The target is Mbur_0117, a DNA-binding protein from Archaea. The site of interest consists of helical stretches and the loop between them, with hydrophobic side chains set among polar and charged ones.

Target sequence: MDDLEAIRQKRLAELQQQQSSPQNDAQAAYQQEQAQAERDEQVKAVLRQVMTPEARERLTRLRLSRKELVEQLESQLVMLAQNGRLQTKIDDEKLKVLLTQMQPQKRQTSITRM

The binder is a 124-residue nanobody, which starts as: QVQLQESGGGLVQPGGSLRLSCAASGFTSGIIVDSWVRQAPEKGLEWVSTIISALGETYYKDSVKGRFTVSRDNAKNTLYLQMNSLKPEDAAQYYCARVTFERRGGKTHPVDLRGQGTQVTVSS

Here is the predicted structure of the unmutated complex.
């Protein structure tokens, strides 16, 4: 136990050897990365619980071309699920309706002002 | 800036019906969670019903199931609560509440809105 924590602390210091920063910057950056990874895993777990596999696969495909739209939808679904607002799984048909209603940047006005 | 305005409250006899409306100004392109909540004297806010736009899913507190119906007219941006078979315990100030989402600095944040309410009174 103590050896593993000592190794971890030494590893953090080594990764931040080029530190021009306070003594805890390396540990803070590491903790931030761990928190993000845990958040990402929580998002995936929630989406598996509230979406059918078919709907999740559609999001995966759509992410390749519409990353911002997919991230908006995922964030909103996770927040709704965590507040107990989603009681049935979102199937592919419901997902298509949501995607249609979430058309960001469709109202581009700057092009007409040239 | 989205604003919510309730209407349709009033005095009704037990067993009667009322239809509440909640008009929303402004447009939100994300998921919209609309709810009716109510507050009677000596009680805190009590959740009544929820509808999630685009999903068409509706949820009700057990004591109002079968008597209340929540619905939404997306074209009018208006939320409704049809209340049938009203009981004295349904008397309260009714509020519409909305959760929407906005992005700030690349992150999604929930935005909670509530109207000023409309009074429902049930008396024999």
């Amino acid at each position: 136990m103590d050896d593993l924590e000592a190794i971890r602390q030494k590893r953090l210091a080594e990764l931040q050897q080029q530190q021009s920063s306070p003594q805890n910057d390396a540990q803070a950056a590491y903790q931030q990365e761990q928190a993000q990874a845990e958040r990402d895993e929580q998002v995936k777990a929630v989406l598996r619980q509230v979406m059918t596999p078919e709907a999740r696969e559609r999001l995966t495909r759509l992410r390749l071309s519409r990353k911002e739209l997919v991230e908006q939808l995922e964030s909103q679904l996770v927040m709704l699920a965590q507040n107990g607002r989603l009681q049935t799984k979102i199937d592919d048909e419901k997902l298509k309706v949501l995607l249609t209603q979430m058309q960001p940047q469709k109202r581009q006005t700057s092009i007409t002002r040239m | 800036q989205v604003q919510l305005q309730e209407s349709g409250g009033g005095l009704v006899q037990p067993g009667g019906s009322l239809r509440l409306s909640c008009a929303a100004s402004g447009f939100t392109s994300g998921i919209i969670v609309d709810s009716w909540v109510r507050q009677a004297p000596e009680k805190g806010l009590e959740w009544v019903s929820t509808i999630i736009s685009a999903l068409g899913e509706t949820y009700y507190k057990d004591s109002v199931k079968g008597r209340f119906t929540v619905s939404r007219d997306n074209a009018k941006n208006t939320l409704y609560l049809q209340m049938n078979s009203l009981k004295p315990e349904d008397a309260a100030q009714y509020y519409c509440a909305r959760v929407t989402f906005e992005r700030r600095g690349g992150k999604t944040h929930p935005v909670d809105l509530r109207g000023q309410g409309t009074q429902v009174t049930v008396s024999s």

Every structure and binding outcome here is a prediction from modeled complexes, and none is measured. Numbering runs sequentially along each chain, without an antibody scheme.

On the target, the site's helical parts run from Q72 to N83 and from E93 to Q101, and the loop contributes R85 to I90. All edits are to the binder's three variable loops, CDR1, CDR2 and CDR3. Each design is made from, and compared with, the best so far, called the working design. Initially this is the starting nanobody, which has no reliable placement on the target.

Design 1 makes I31L/L55S, in CDR1 and CDR2; neither old residue has assignable contacts. Once these edits are in the sequence, affinity is predicted to be lower. The placement remains uncertain, so contacts cannot explain the drop, and the edits are discarded.

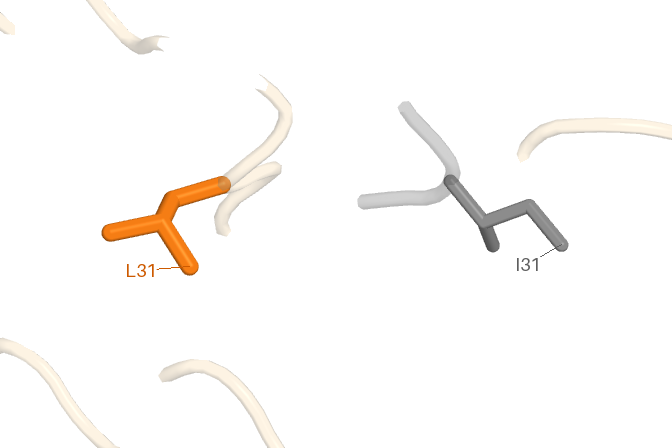
I31L, with the old binder laid onto the new pose, the old side chain gray and the new one orange; target residues, otherwise blue, are too distant to draw. Throughout, dashed lines are the polar contacts of just the one model drawn; the description keeps to bonds found in a majority of the models.

Design 2 makes A54D/E57Q in CDR2, again with no known contacts to lose. The prediction for this pair on the target is probable impairment. A negative charge moves along the loop, but without a trustworthy pose its role is unclear. The starting nanobody stays.

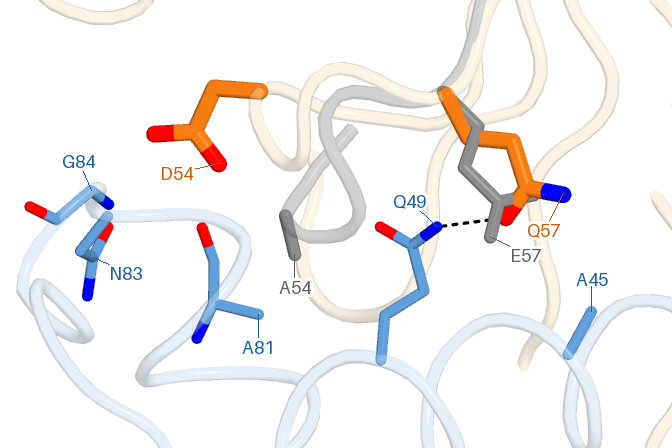
A54D/E57Q near target A45, Q49, A81, N83 and G84, with the old binder laid onto the new pose.

Design 3 makes A54S/V99F, replacing small residues in CDR2 and CDR3 that have no established partners. Computationally, this binder compares very favorably with the working design and takes its place. A well-defined pose appears: binder S54 hydrogen-bonds to target Q101, and binder F99 rests against target L80 and R85. An aromatic ring can cover both a leucine and an arginine's hydrocarbon stem, which may anchor the complex, although the new hydroxyl could also contribute.

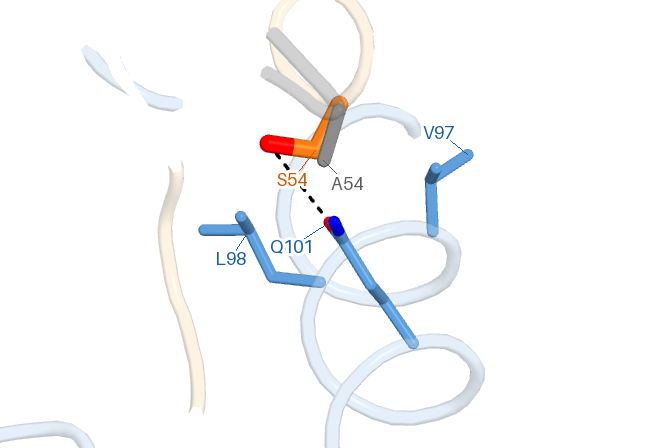
A54S beside target V97, L98 and Q101.

Design 4 makes E57M/H109S. In CDR2, E57 hydrogen-bonds to target T88 and forms a salt bridge with K94, while H109 in CDR3 has no lasting contact. The pair pushes predicted binding upward and is carried forward.

M57 now packs against target I90 and K94, and S109 also lacks a steady partner. The pose shifts: binder S54 trades its bond to target Q101 for a backbone-to-backbone hydrogen bond with L98, and binder Y59 gains a hydrogen bond to target T88. Covering lysine's long carbon chain may be worth more here than pairing with its charge, but the second edit and the shift blur that inference.

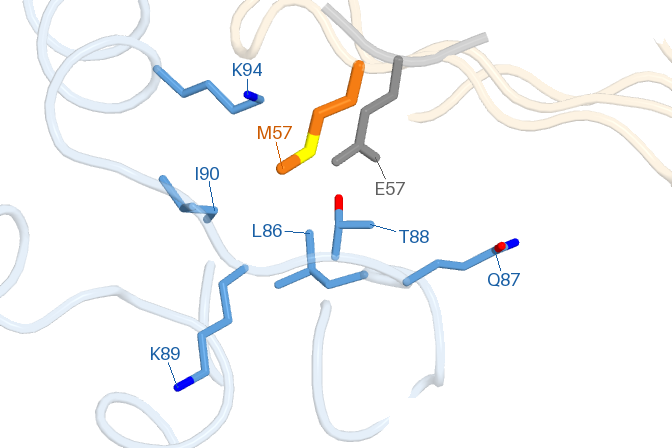
E57M beside target L86, Q87, T88, K89, I90 and K94.

Design 5 makes G56M/T108L/D112E. G56 in CDR2 only grazes target K94; in CDR3, T108 brushes target Q76 and M79, and D112 forms a salt bridge with target R85. Of the working design and this variant, the better predicted binder is the variant, so all three edits are kept.

M56 lies against target V97, L108 meets target Q76, and E112 preserves the salt bridge. Binder I31 also gains packing on target Q76. Larger nonpolar side chains plausibly fill space left open at the rim, though no single edit can be credited.

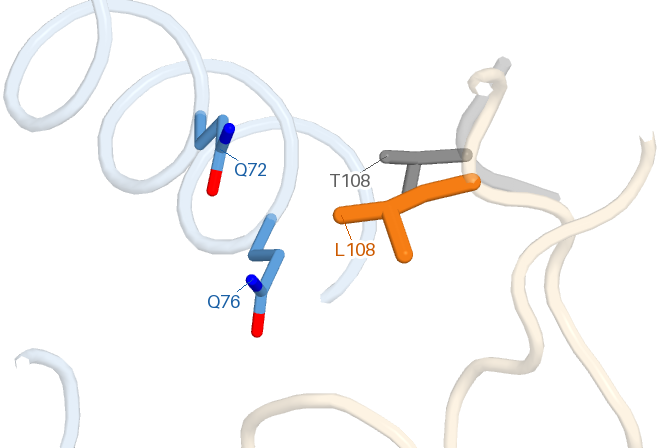
T108L beside target Q72 and Q76.

Design 6 makes L55K/Y59L in CDR2. L55 sits against target I90, K94 and L98. Y59 packs along target Q87 and T88, hydrogen-bonding to T88 and to the Q87 backbone. Bearing these substitutions, the binder is expected to bind much less strongly. No reliable pose survives. Likely causes are a positive charge in a hydrophobic patch beside target K94 and the loss of tyrosine's ring and hydroxyl.

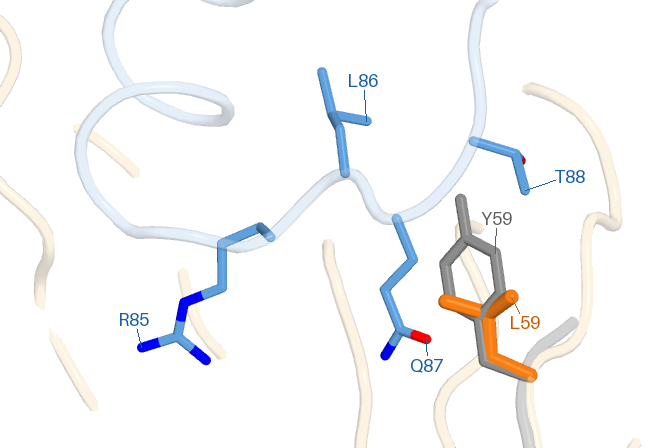
Y59L near target R85, L86, Q87 and T88, with the variant laid onto the earlier pose.

Design 7, also built on design 5, makes G30A/L55F/Y59F. G30 in CDR1 skims target Q76, L55 occupies the patch around target I90, and Y59 holds the target loop. With these edits in place, predicted affinity is far lower, and the binder cannot be placed with confidence. Phenylalanine lacks tyrosine's hydroxyl, so lost hydrogen bonding is one candidate cause; added bulk at the other two positions is another.

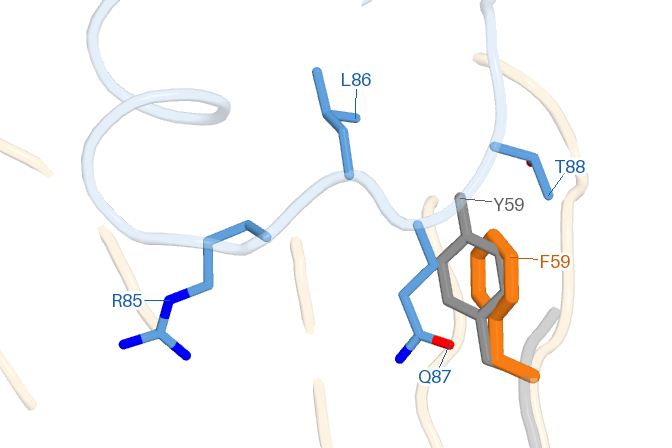
Y59F near target R85 through T88, with the variant laid onto the earlier pose.

Design 8 makes F99D/F101L in CDR3. F99 covers target L80, N83 and R85, while F101 covers target Q76, M79 and L80. On this target, the forecast is severe impairment. D99 forms a salt bridge with target R85, but binder E112 loses its own. Binder L101 keeps target Q76 and M79, and binder L108 comes off Q76. Neither edited residue packs against target L80 now, suggesting that a relocated charge pair is poor compensation for hydrophobic cover.

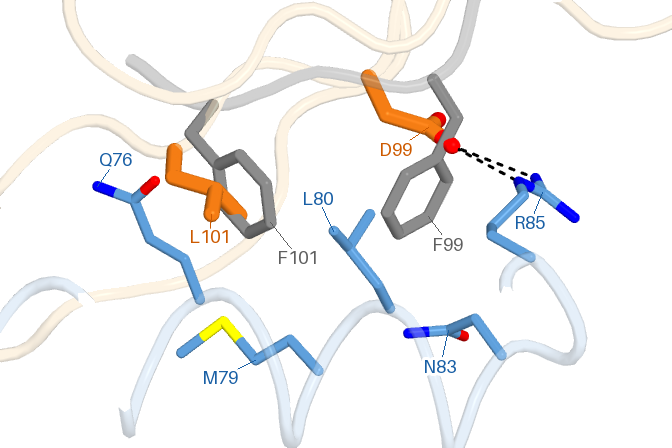
F99D/F101L with target Q76, M79, L80, N83 and R85.

Design 9 makes I31M/R103T. I31 nestles against target Q76, L80 and L98 and makes a backbone hydrogen bond to Q76; R103 in CDR3 hardly reaches target Q72. In computation, the variant compares very unfavorably with the working design. Its pose is unresolved. Flexible methionine may fit between the leucines less well than branched isoleucine, though losing the arginine could matter too.

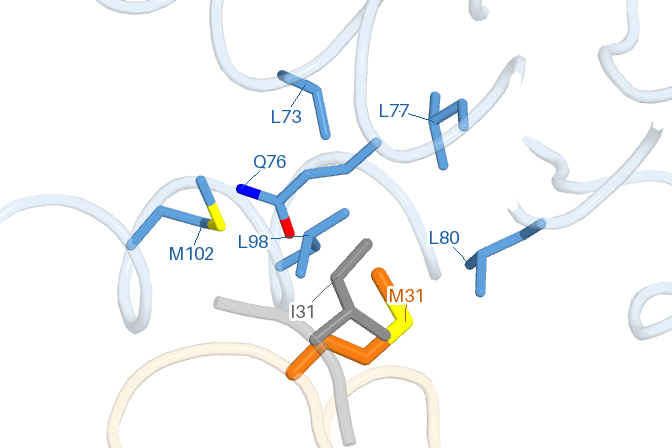
I31M among target L73, Q76, L77, L80, L98 and M102, with the variant laid onto the earlier pose.

Design 10 makes S54A/M57Q/F99V. S54 bonds to the backbone of target L98, M57 contacts target I90 and K94, and F99 contacts target L80, N83 and R85. Together, the edits push modeled binding sharply downward, leaving no dependable placement. Alanine can still make a backbone bond, so the smaller residue at 99 and the more polar one at 57 are the more obvious suspects.

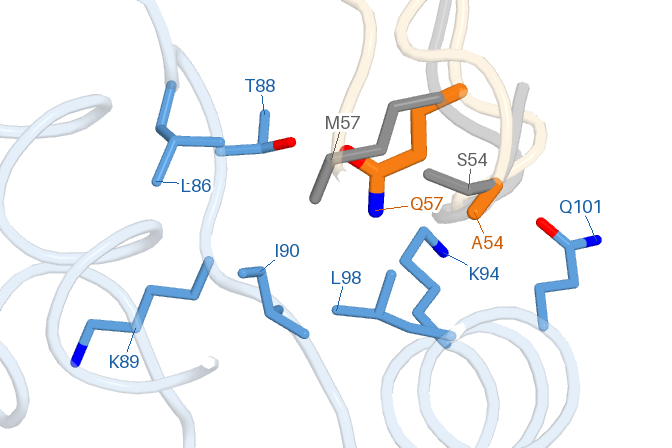
S54A/M57Q near target I90, K94, L98 and Q101, with the variant laid onto the earlier pose.

Design 11 makes G30V/L55F/L108F. G30 lightly touches target Q76, L108 packs against it, and L55 meets target I90, K94 and L98. Between this variant and the working design, the prediction strongly favors the working design.

V30 reaches target M102, F55 adds target L77 to leucine's former partners, and F108 rests on target Q72 instead of Q76. These contacts do not readily explain the loss. The larger side chains may fit with strain, a reminder that touching more residues need not mean fitting better.

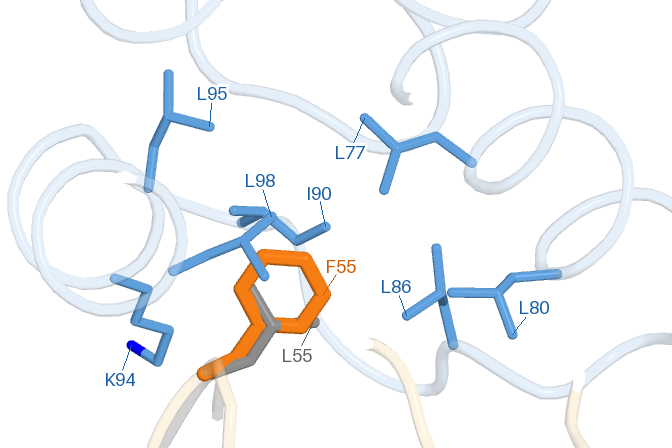
L55F among target L77, L80, L86, I90, K94, L95 and L98.

Design 12 makes V33I/Y59W/L108F. V33 in CDR1 leans on target R85, Y59 bonds to target Q87 and T88, and L108 contacts target Q76. With these larger residues, the binder is predicted to hold the target far more weakly. There is no credible pose to inspect. Crowding is possible, and tryptophan cannot reproduce tyrosine's hydrogen-bond geometry.

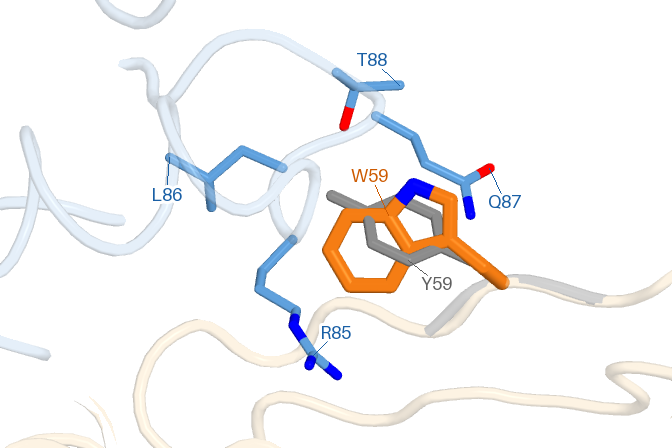
Y59W near target R85 through T88, with the variant laid onto the earlier pose.

Design 13 makes M57E/F99V, restoring two starting residues where M57 covers target I90 and K94 and F99 covers target L80, N83 and R85. Once both are restored, expected affinity is much lower, and the pose becomes uncertain. Design 3 has a clear pose with E57, so the missing F99 ring is the likelier cause, although the surrounding sequences differ.

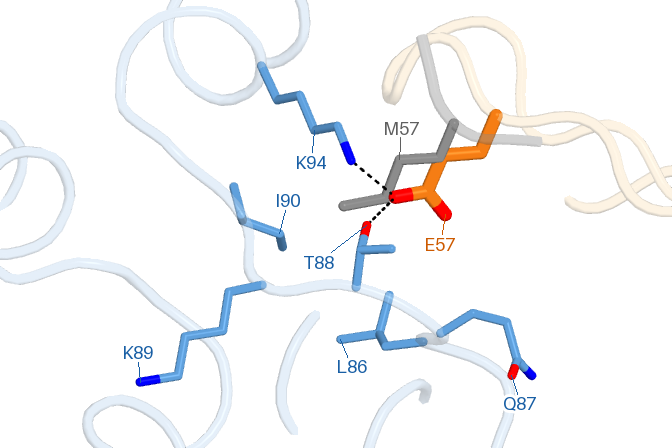
M57E with target L86 through I90 and K94.

Design 14 makes S54W/L55E/R103T. S54 pairs with the backbone of target L98, L55 packs against target I90, K94 and L98, and R103 just reaches target Q72. The modeled verdict is a large impairment. W54 lies against target Q101, neither E55 nor T103 holds a contact, and binder L108 moves from target Q76 to M79. Glutamate's failure to engage despite the nearby lysine suggests that position 55 needs a nonpolar side chain.

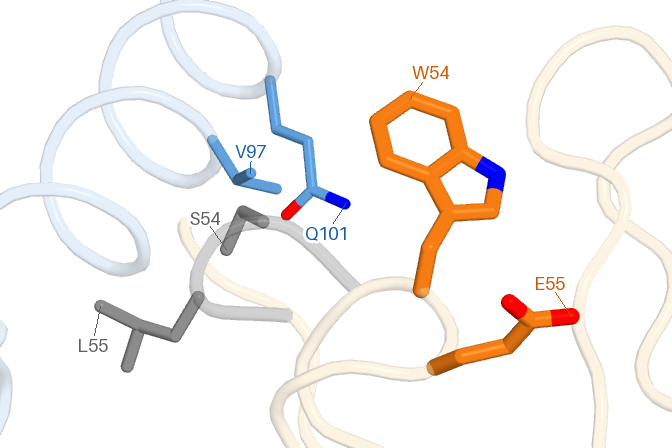
S54W/L55E near target V97 and Q101, with the old binder laid onto the new pose.

Design 15 makes S54V/L108I, where S54 has its backbone bond to target L98 and L108 rests on target Q76. By computation, this binder falls far short of the working design. V54 packs against target V97 and Q101, binder M56 loses its hold on V97, and I108 contacts target Q72. Both new residues branch close to the backbone, which may disturb the loops or displace neighbors.

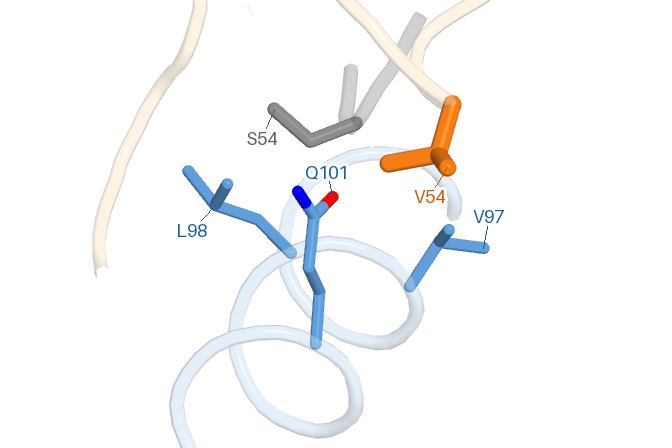
S54V beside target V97, L98 and Q101.

Design 16 makes F99R/F101L/L108F, changing CDR3 residues that together cover target Q76, M79, L80, N83 and R85. The combination drives predicted binding steeply down, and no convincing pose remains. Arginine at 99 may repel target R85, and, as in design 8, both rings over target L80 are gone.

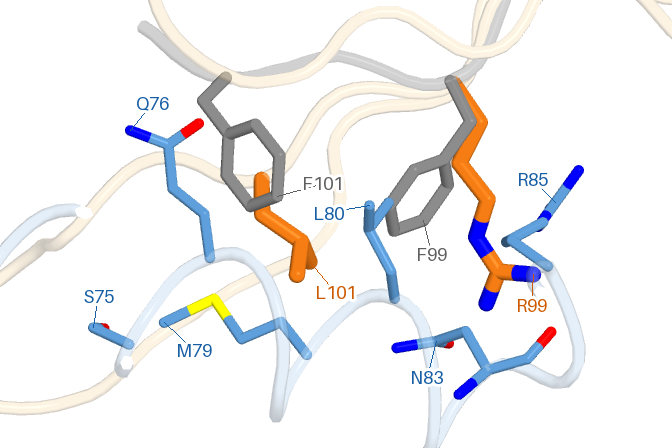
F99R/F101L near target Q76, M79, L80, N83 and R85, with the variant laid onto the earlier pose.

Design 17 makes I31H/Y59N/F99Y. I31 contacts target Q76, L80 and L98; Y59 holds target Q87 and T88; and F99 covers target L80, N83 and R85. Of the two designs, the better predicted binder is the working design.

In a shifted pose, H31 only grazes target Q76 and Q101, N59 packs against and hydrogen-bonds to target Q87, and Y99 sits on target M79. Binder G30 and I32 gain backbone hydrogen bonds to target Q76, with I32 also packing there. However, binder V33, S54 and L55 lose their respective contacts with target R85, L98 and I90. The new polar bonds apparently do not repay those losses.

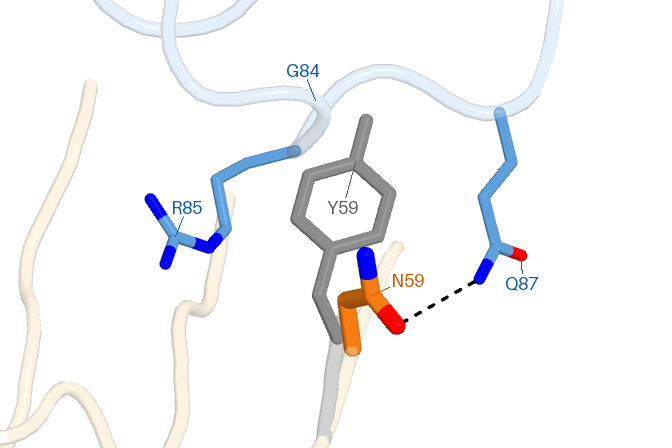
Y59N near target G84, R85 and Q87, with the old binder laid onto the new pose.

The best overall is design 5, carrying A54S/G56M/E57M/V99F/T108L/H109S/D112E. It has a confidently modeled interface and is predicted to bind far better than the starting nanobody.

Its sequence is: QVQLQESGGGLVQPGGSLRLSCAASGFTSGIIVDSWVRQAPEKGLEWVSTIISSLMMTYYKDSVKGRFTVSRDNAKNTLYLQMNSLKPEDAAQYYCARFTFERRGGKLSPVELRGQGTQVTVSS

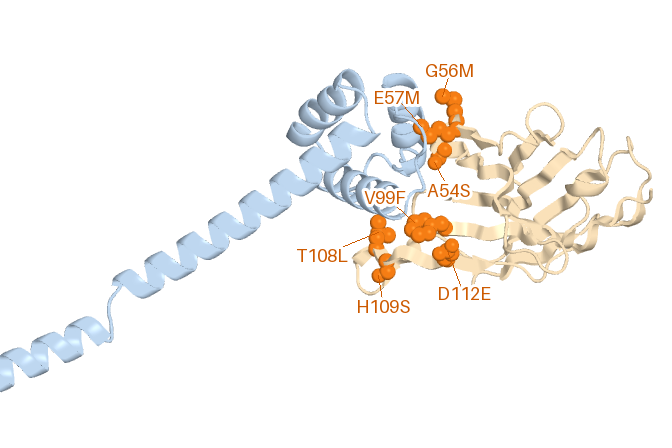
The whole final complex, with the target pale blue, the binder pale orange and side chains that differ from the start as orange spheres.

Against this target, the predictions favor closely fitted hydrophobic packing bordered by polar bonds, though grouped edits make each position's preference an inference. On the binder, that means phenylalanines at 99 and 101 over target L80, isoleucine at 31 reaching target L80 and L98, and leucine at 55 against target I90, K94 and L98. Binder V33, M56, M57 and L108 extend this nonpolar cover. The favored polar residues are a small serine at 54 with its backbone bonded to target L98, tyrosine at 59 for target Q87 and T88, and an acid at 112 facing target R85. The predictions disfavor designs that put charge at binder 55 or 99, remove the CDR3 rings, replace I31 or Y59, or add bulk or new branching at 30, 54, 55 or 108.